The surface that this nanobody covered ran along a strand of the target and across the neighbouring loops to a stretch of helix. Acidic side chains lay in and around the strand, while the adjoining patch was made mostly of prolines, threonines and leucine. The target was a restriction endonuclease type IV Mrr domain-containing protein from Peronosporaceae. Every structure and outcome here was predicted, and none was measured.

The target sequence: MDDCADLAALLPPRQGSMRTPSSQKRVSTNREKGLAFEEQVVTLMQSLNCELRATQQSQDGGIDHQGSWTLPDLEVEVVTQCKNESKPVGVHYVREFHGVLSFFPPTTVGLFASASGYSLYAQRFFLRMSHPAILCSVDTESGRLTSVLLNDHAQTLLPKLTVGSLFMNQEHALVLTYGDKILG

The starting nanobody: EVQLVESGGGLVQPGGSLRLSCAASGFTISTRVMAWFRQAPGKEREGVSGIHVPIDYAYYADSVKGRFTISSDNAKNTVYLQMNSLRPEDTAVYYCARVLGIFNMDELLKKVKYWGKGTLVTVSS

Modelled complex:
Amino acid sequence: MDDCADLAALLPPRQGSMRTPSSQKRVSTNREKGLAFEEQVVTLMQSLNCELRATQQSQDGGIDHQGSWTLPDLEVEVVTQCKNESKPVGVHYVREFHGVLSFFPPTTVGLFASASGYSLYAQRFFLRMSHPAILCSVDTESGRLTSVLLNDHAQTLLPKLTVGSLFMNQEHALVLTYGDKILG
Amino acid sequence: EVQLVESGGGLVQPGGSLRLSCAASGFTISTRVMAWFRQAPGKEREGVSGIHVPIDYAYYADSVKGRFTISSDNAKNTVYLQMNSLRPEDTAVYYCARVLGIFNMDELLKKVKYWGKGTLVTVSS
């Protein structure tokens, strides 16, 4: 049982020798992990020129952030939902997100971010969604994208955005490109 | 070189119609957001309508909703503004523009990347 009031648990650890000496309240651990993940998504998307701001979560019907993604020749509104759970995101979460997106114009892109990927049924539903949407996975340790999927509507809305990978230093790095430019 | 050339302006009586065209060169409109602005004498330039060309989604200022229709033709690389039920208050120089995006018609001016030369529309008896 971990009680944690120490900010060190929310900071990146130093390389090589540092231990994170903290615990958090057990009742608040899942909520605190969720909020930390939401902030990780903000930082990640800011590195891609997408400015996100937190919203009122329960009153906004499951939207964690809203903001704008500034690409070299196009700007789009983005709304997000984030889940930091130990298991892959199930279809009911993605279906709920689709319902929320129905209140936004078709020029708004939905971005769902998961710490643990997506179930097969969630991915199948995502591919059939009628609203532009992107599913991504984010590694909570590094804060980096580990997977990105665009549905057909998102690709039509953002026709120059592509997902690729680079092999550098014996590792694959996931990259997003816009036209001939690498984002980030 | 990016160029936007408007045409179709002129003199029309109240209640009449005009169709403005904006021929684009130096880029393709099919992946862009395009817009029409207008500037009446003594007033600030204001957003009239915009179109997210990739998904053919249109935006309108409240003052022109129901009367104006924006459209595009990717094959001709041209954006149109069909203006119906014209009023004397619609008298202005109309400008085509390439914009980054449209979230709020009131803030659209801040999103302009390239301007056209303008075409004069006069609505008068």

Residues are numbered sequentially along each chain, without an antibody numbering scheme. Each variant was made from the best design so far, the working design, and compared with it.

The first variant was Arg32Trp/Ile55Lys. The binder's Arg32, in CDR1, formed a salt bridge with target Asp73 and lay near the like charge of Lys160, while Ile55, in CDR2, rested against target Pro106, Thr107, Thr156 and Leu157. The modelled interaction got weaker, and the variant could not be placed reliably on the target. Putting a charge into a largely nonpolar contact may have been costly, although the two substitutions were not tested apart.

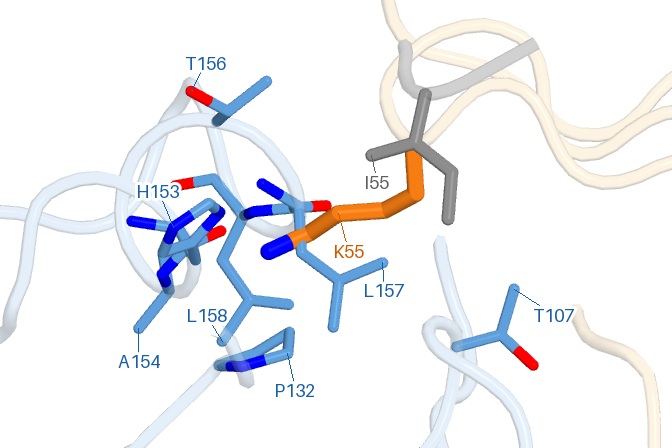
Ile55Lys is overlaid on the earlier pose near target Thr107, Thr156 and Leu157, with the old side chain gray, the new one orange and target residues blue. Throughout, dashed lines are the polar contacts of just the one model drawn; the text follows the consensus of the predictions, so the two can differ.

Next came His52Asn, at a CDR2 histidine that touched target Thr107 and Leu157. This variant scored below the working design and gave no dependable pose. Asparagine is smaller and has no ring, so it probably covered that surface less well.

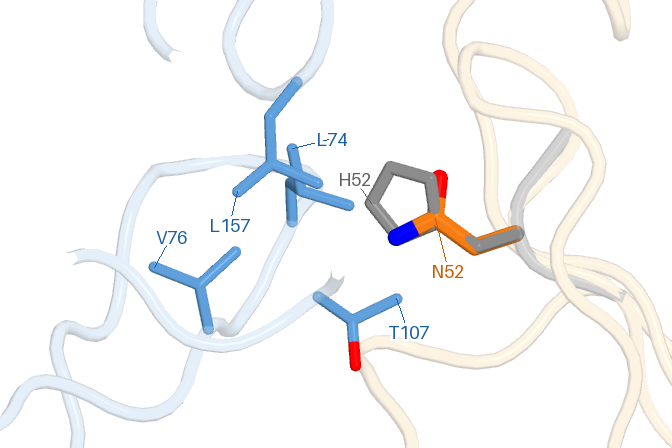
His52Asn is laid onto the earlier pose beside target Leu74, Val76, Thr107 and Leu157.

In the same loop, Pro54Asp replaced a proline that only grazed target Thr156 and Pro159. The predicted effect was negative. The new contacts were uncertain, but a carboxylate is costly to remove from water, and this patch may have offered little in return.

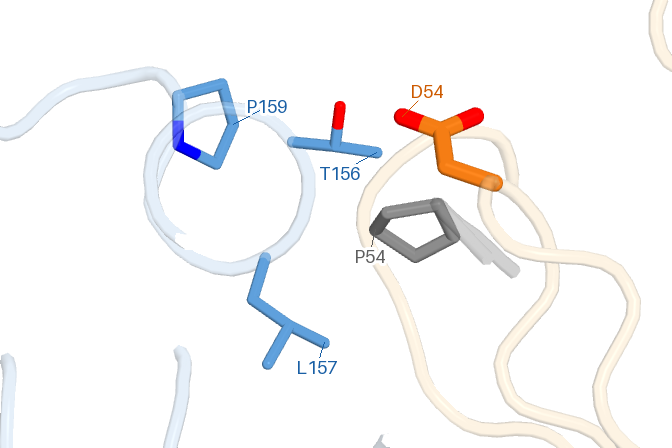
Pro54Asp is shown with target Thr156, Leu157 and Pro159.

Arg32Tyr/Leu100His changed the arginine paired with target Asp73, together with a CDR3 leucine. That leucine lay against target Asp73 and Glu75, and its backbone hydrogen-bonded to the backbone of Glu75. The pair underperformed in silico. With no trustworthy structure, the loss could not be assigned to either position, though a polar ring may have fitted poorly where leucine met the strand.

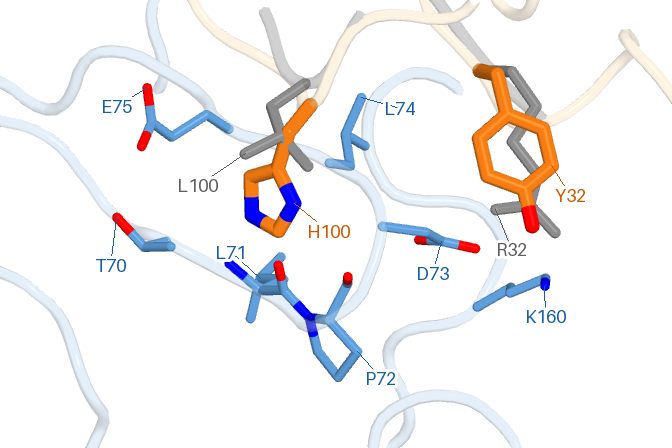
Arg32Tyr/Leu100His is superimposed on the earlier pose near target Asp73, Glu75 and Lys160.

Leu100Val/Lys113Tyr altered the same strand-facing leucine and a CDR3 lysine that had no consistent contact with the target. The variant scored below the working design, and its placement was unresolved. Valine is shorter and branches closer to the backbone, so it may have lacked the reach of leucine, but the tyrosine could also have disturbed the loop.

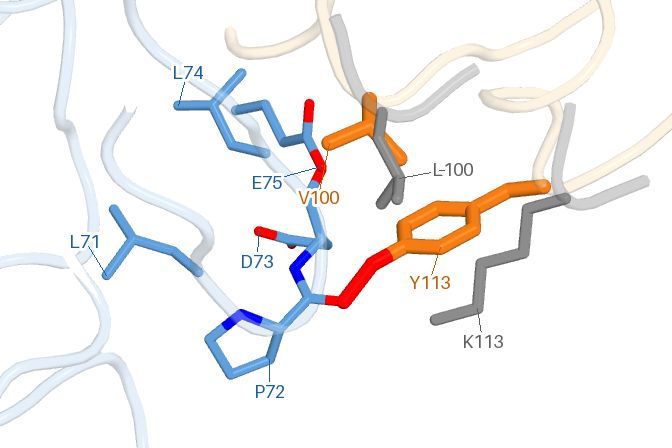
Leu100Val/Lys113Tyr appears with the target stretch from Leu71 to Glu75.

Back in CDR2, Tyr57Val/Tyr59Ala exchanged two aromatic residues. Tyr57 lay across target Pro105, Pro106 and Thr107, and Tyr59 both touched and hydrogen-bonded to Thr107. Here the modelled interaction weakened, leaving no convincing arrangement of the complex. Aromatic rings stack well on proline, and the smaller side chains presumably gave up that broad contact along with the hydrogen bond.

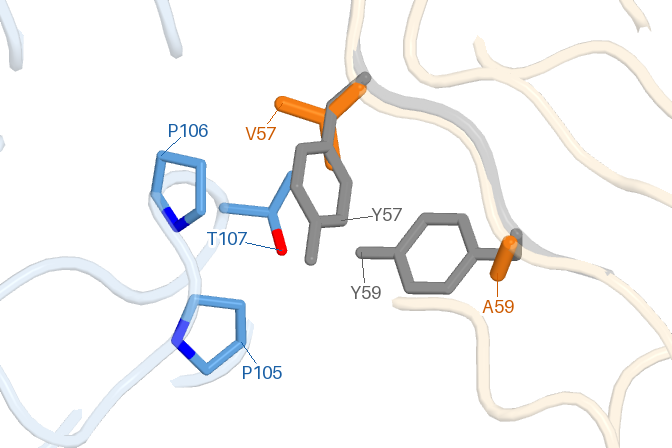
Tyr57Val/Tyr59Ala is laid onto the earlier pose at target Pro105, Pro106 and Thr107.

Tyr57Lys changed only the tyrosine over that proline-rich target loop. It underperformed in silico, and no reliable contacts emerged. Lysine is long, but a flexible chain ending in a charge was probably a poor replacement for a flat ring.

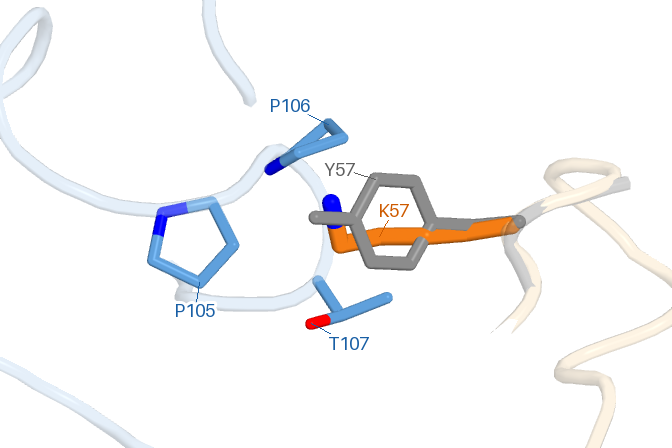
Tyr57Lys is overlaid on the earlier pose beside target Pro105, Pro106 and Thr107.

Arg32Asp/Pro54Ile reversed the charge facing target Asp73 and replaced the proline that brushed Thr156 and Pro159. Together they had a negative predicted effect, and the pose was uncertain. Repulsion between the new aspartate and target Asp73 was a plausible cause, and the result said little about the isoleucine by itself.

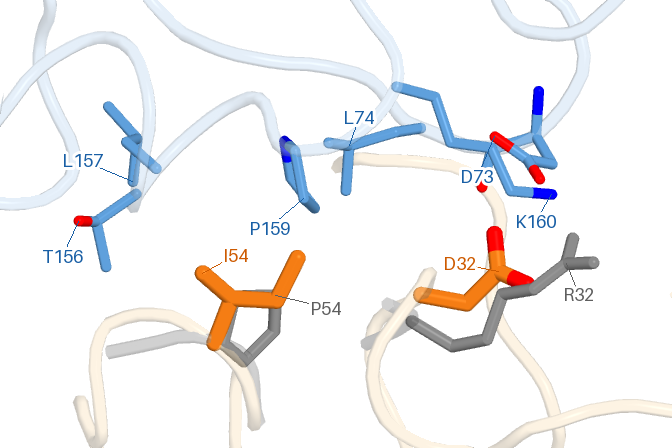
Arg32Asp/Pro54Ile is placed on the earlier pose near target Asp73, Thr156, Pro159 and Lys160.

With Tyr57Pro, the substitution again fell on the ring covering target Pro105 through Thr107. The variant scored below the working design and found no well-defined position. Proline offers much less surface than tyrosine and restricts the backbone, and either property could have mattered.

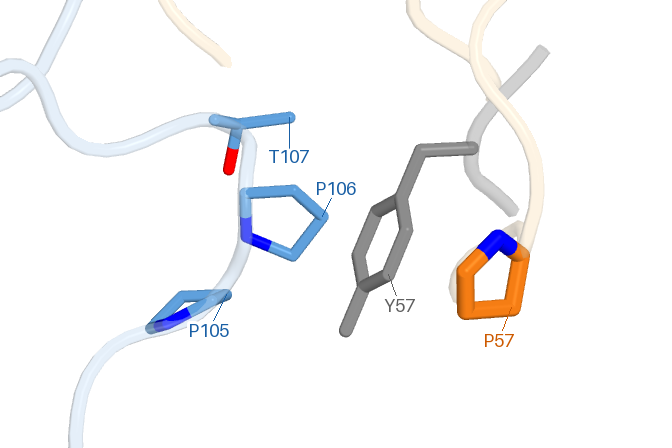
Tyr57Pro is superimposed on the earlier pose with target Pro105, Pro106 and Thr107.

Thr31Asp/Leu100Pro involved a CDR1 threonine that touched target Pro159 and Lys160, and the leucine whose backbone bonded to target Glu75. The modelled interaction became weaker, with no secure pose to inspect. Proline has no amide hydrogen and tends to disrupt pairing with a strand, which made it a reasonable suspect, although the aspartate may have contributed.

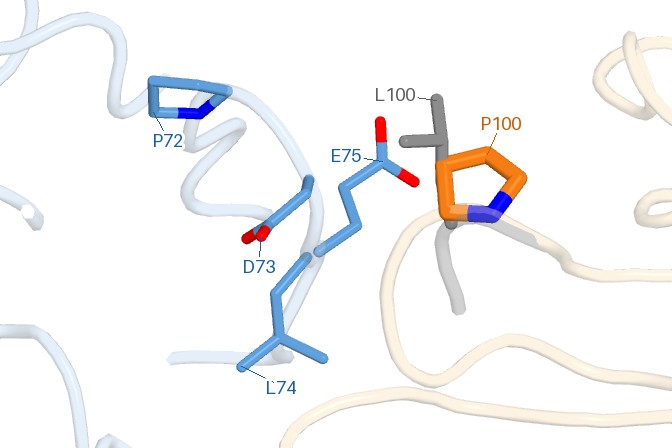
Leu100Pro is laid onto the earlier pose alongside target Pro72, Asp73, Leu74 and Glu75.

His52Met/Tyr57Leu put aliphatic side chains in place of two CDR2 rings, the histidine against target Thr107 and Leu157 and the tyrosine against the proline-rich loop. The predicted effect was negative, and the geometry remained in doubt. Hydrophobic character alone seemed insufficient at one or both positions.

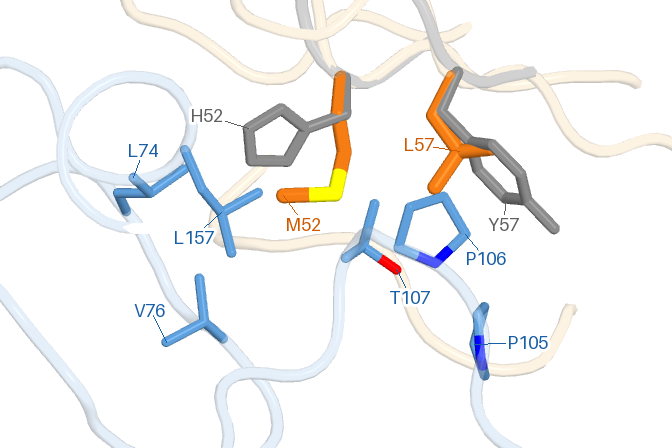
His52Met/Tyr57Leu is overlaid on the earlier pose near target Pro105, Pro106, Thr107 and Leu157.

In CDR3, Phe103Leu/Lys111Asn changed a phenylalanine lying on target Ser68, Glu75, Val76 and Glu77, and a lysine that formed a salt bridge with Glu75. This variant underperformed in silico. Its contacts could not be established, but asparagine cannot keep an ion pair and leucine covers less surface, so either substitution might have loosened the hold on the strand.

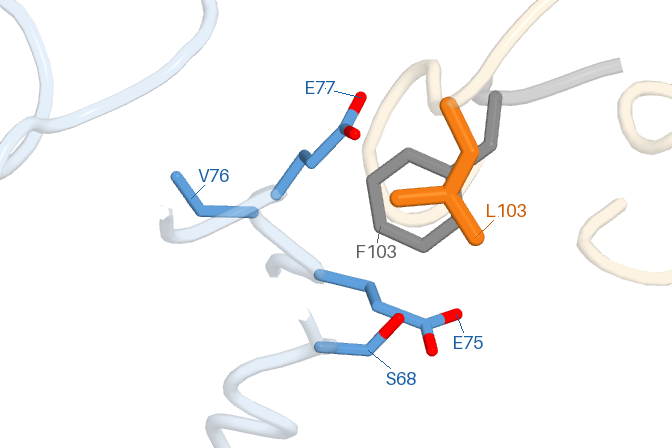
Phe103Leu is shown with target Ser68, Glu75, Val76 and Glu77.

Leu100Phe was a single substitution of the leucine beside target Asp73 and Glu75. It scored below the working design, with no credible placement. Since the side chain stayed hydrophobic, shape was the likelier problem, as a rigid ring may have been too bulky where the two backbones met.

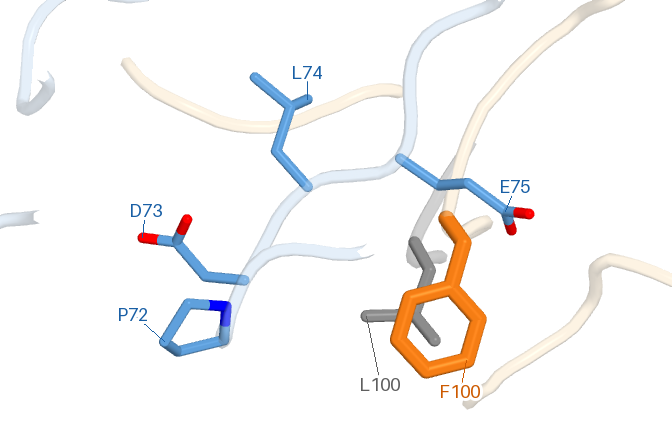
Leu100Phe appears beside target Pro72, Asp73, Leu74 and Glu75.

Ile55Leu moved a branch point in the side chain that touched target Pro106, Thr107, Thr156 and Leu157. The modelled interaction got weaker, so the starting sequence remained the working design. No reliable contacts were available to explain this, though it suggested that the particular shape of isoleucine mattered.

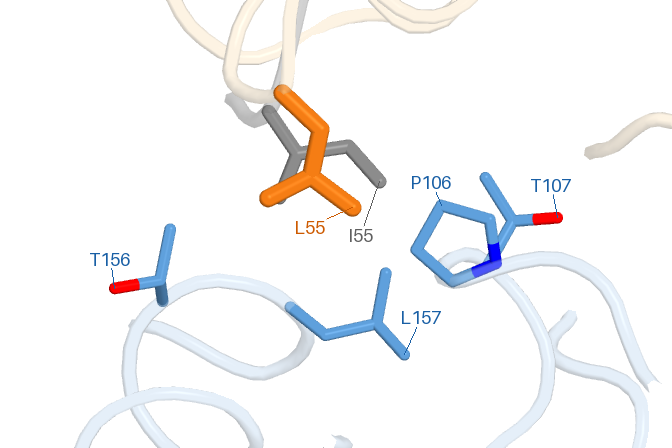
Ile55Leu is shown among target Pro106, Thr107, Thr156 and Leu157.

Pro54Ile/Phe103His combined substitutions at the proline skimming target Thr156 and Pro159 and at the phenylalanine over Ser68 and Glu75 through Glu77. The pair outperformed the starting sequence in silico and became the working design. His103 lay against target Glu75 and Glu77 and hydrogen-bonded to both, while Ile54 settled against Thr156. Elsewhere in the binder, Leu100 gained contact with target Leu74, and Ile55 lost contact with Thr156.

Histidine keeps a flat ring but can donate hydrogen bonds, which probably suited the acidic strand, and isoleucine supplied nonpolar surface where proline had hardly reached. Neither was tested alone, so the credit belonged to the pair.

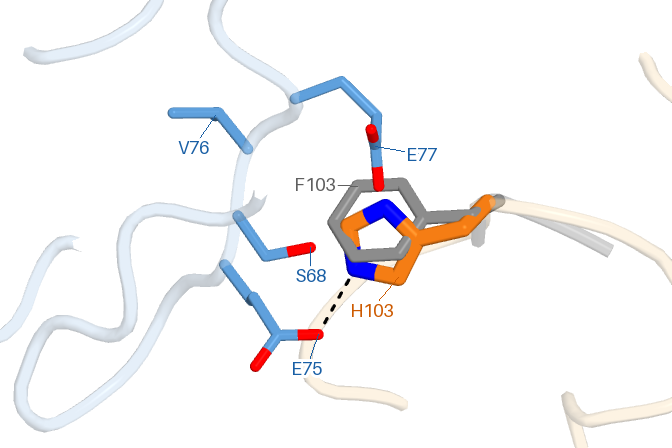
Phe103His is drawn with target Ser68, Glu75, Val76 and Glu77.

On that background, His52Tyr changed the ring touching target Thr107 and Leu157. The modelled interaction got much stronger, and the substitution was carried forward. Tyr52 contacted target Leu74 and Thr107 and made a hydrogen bond to the backbone of Glu75. The larger ring probably filled the space between the target's loop and strand more fully, though this variant could not separate the value of the ring from that of the hydrogen bond.

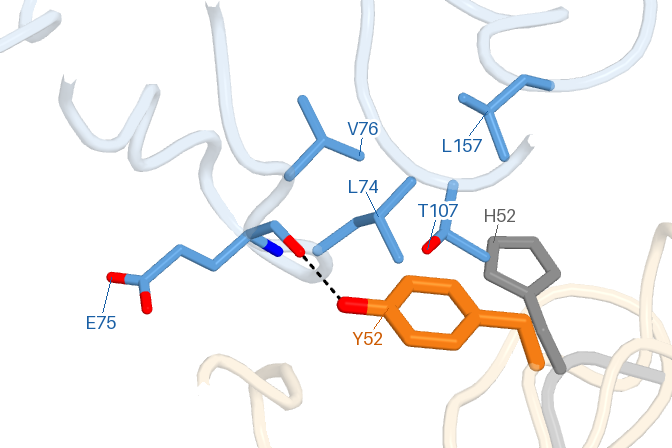
His52Tyr is shown with target Leu74, Glu75, Thr107 and Leu157.

Arg32Ser/Tyr52Phe removed both the arginine that had bridged to target Asp73 and the hydroxyl of the tyrosine that reached the backbone of Glu75. The predicted effect was positive, and this became the working design. Ser32 made no lasting contact with the target, while Phe52 rested on Thr107 and Leu157.

Neither the salt bridge nor that hydrogen bond was therefore indispensable in the model. Serine may have relieved repulsion from target Lys160, or phenylalanine may have sat more comfortably beside leucine without a polar group to accommodate. Their separate contributions remained unknown.

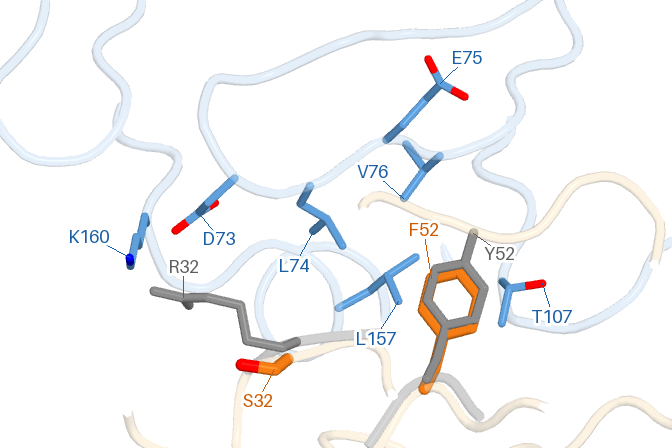
Arg32Ser/Tyr52Phe appears with target Asp73, Glu75, Thr107, Leu157 and Lys160.

Phe52Met/Ile54Tyr changed the phenylalanine on target Thr107 and Leu157 and the isoleucine that by then lay against Leu157 and Pro159. It scored far below the working design and was not kept. Met52 retained the same partners, and Tyr54 touched target Leu74, Leu157 and Pro159, with a hydrogen bond to the backbone of Leu157. However, the binder's Ile55 lost contact with target Pro106 and Thr107, and Tyr59 lost its hydrogen bond to Thr107. The bulky tyrosine, the loss of the ring at position 52, or both may have shifted CDR2, so that local gains came at the expense of neighbouring contacts.

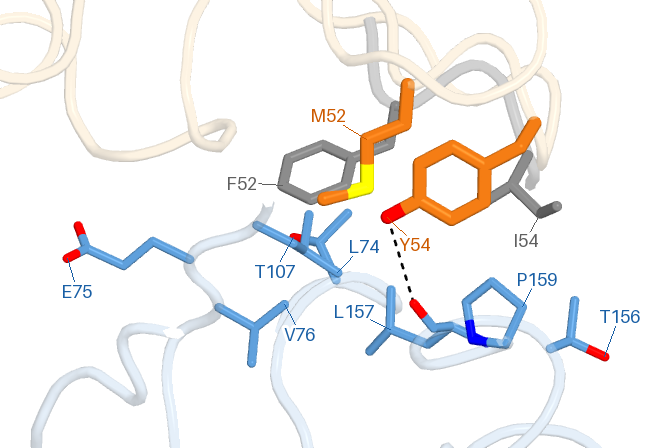
Phe52Met/Ile54Tyr is drawn with target Leu74, Thr107, Leu157 and Pro159.

The best design overall thus carried Arg32Ser/His52Phe/Pro54Ile/Phe103His, and in silico it scored far above the start, with a confidently predicted interface.

Its sequence: EVQLVESGGGLVQPGGSLRLSCAASGFTISTSVMAWFRQAPGKEREGVSGIFVIIDYAYYADSVKGRFTISSDNAKNTVYLQMNSLRPEDTAVYYCARVLGIHNMDELLKKVKYWGKGTLVTVSS

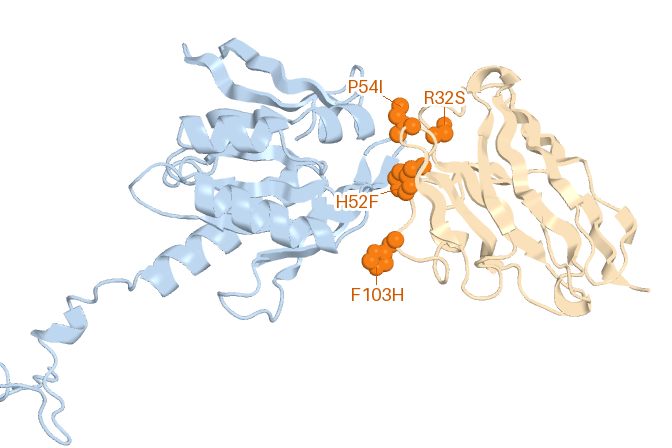
The whole final complex is shown with the target in pale blue, the binder in pale orange and the side chains that differ from the start as orange spheres.

So what did this target want from a binder? Over the target's loops and helix, the predictions favored aromatic and branched nonpolar side chains in CDR2. Position 52 did best with a six-membered aromatic ring, finally phenylalanine against target Thr107 and Leu157. Ile54 met target Leu157 and Pro159, Ile55 covered Pro106, Thr107 and Leu157, Tyr57 lay across Pro105 through Thr107, and Tyr59 hydrogen-bonded to Thr107.

Along the acidic strand, the predictions favored backbone pairing and polar partners from CDR3. Leu100 lay along target Asp73 through Glu75 and kept its backbone hydrogen bond, His103 hydrogen-bonded to target Glu77, and Lys111 supplied a positive charge for target Glu75. In CDR1, a small neutral residue was sufficient at position 32.

The predictions argued against asparagine at binder position 52, aspartate at 54, leucine at 55, removal of the ring at 57 and phenylalanine at 100. Less directly, because the evidence came from paired substitutions, they also disfavored methionine at 52, tyrosine at 54, lysine at 55, an acidic or aromatic residue at 32, the other replacements tried for Leu100, and giving up Tyr59 or Lys111.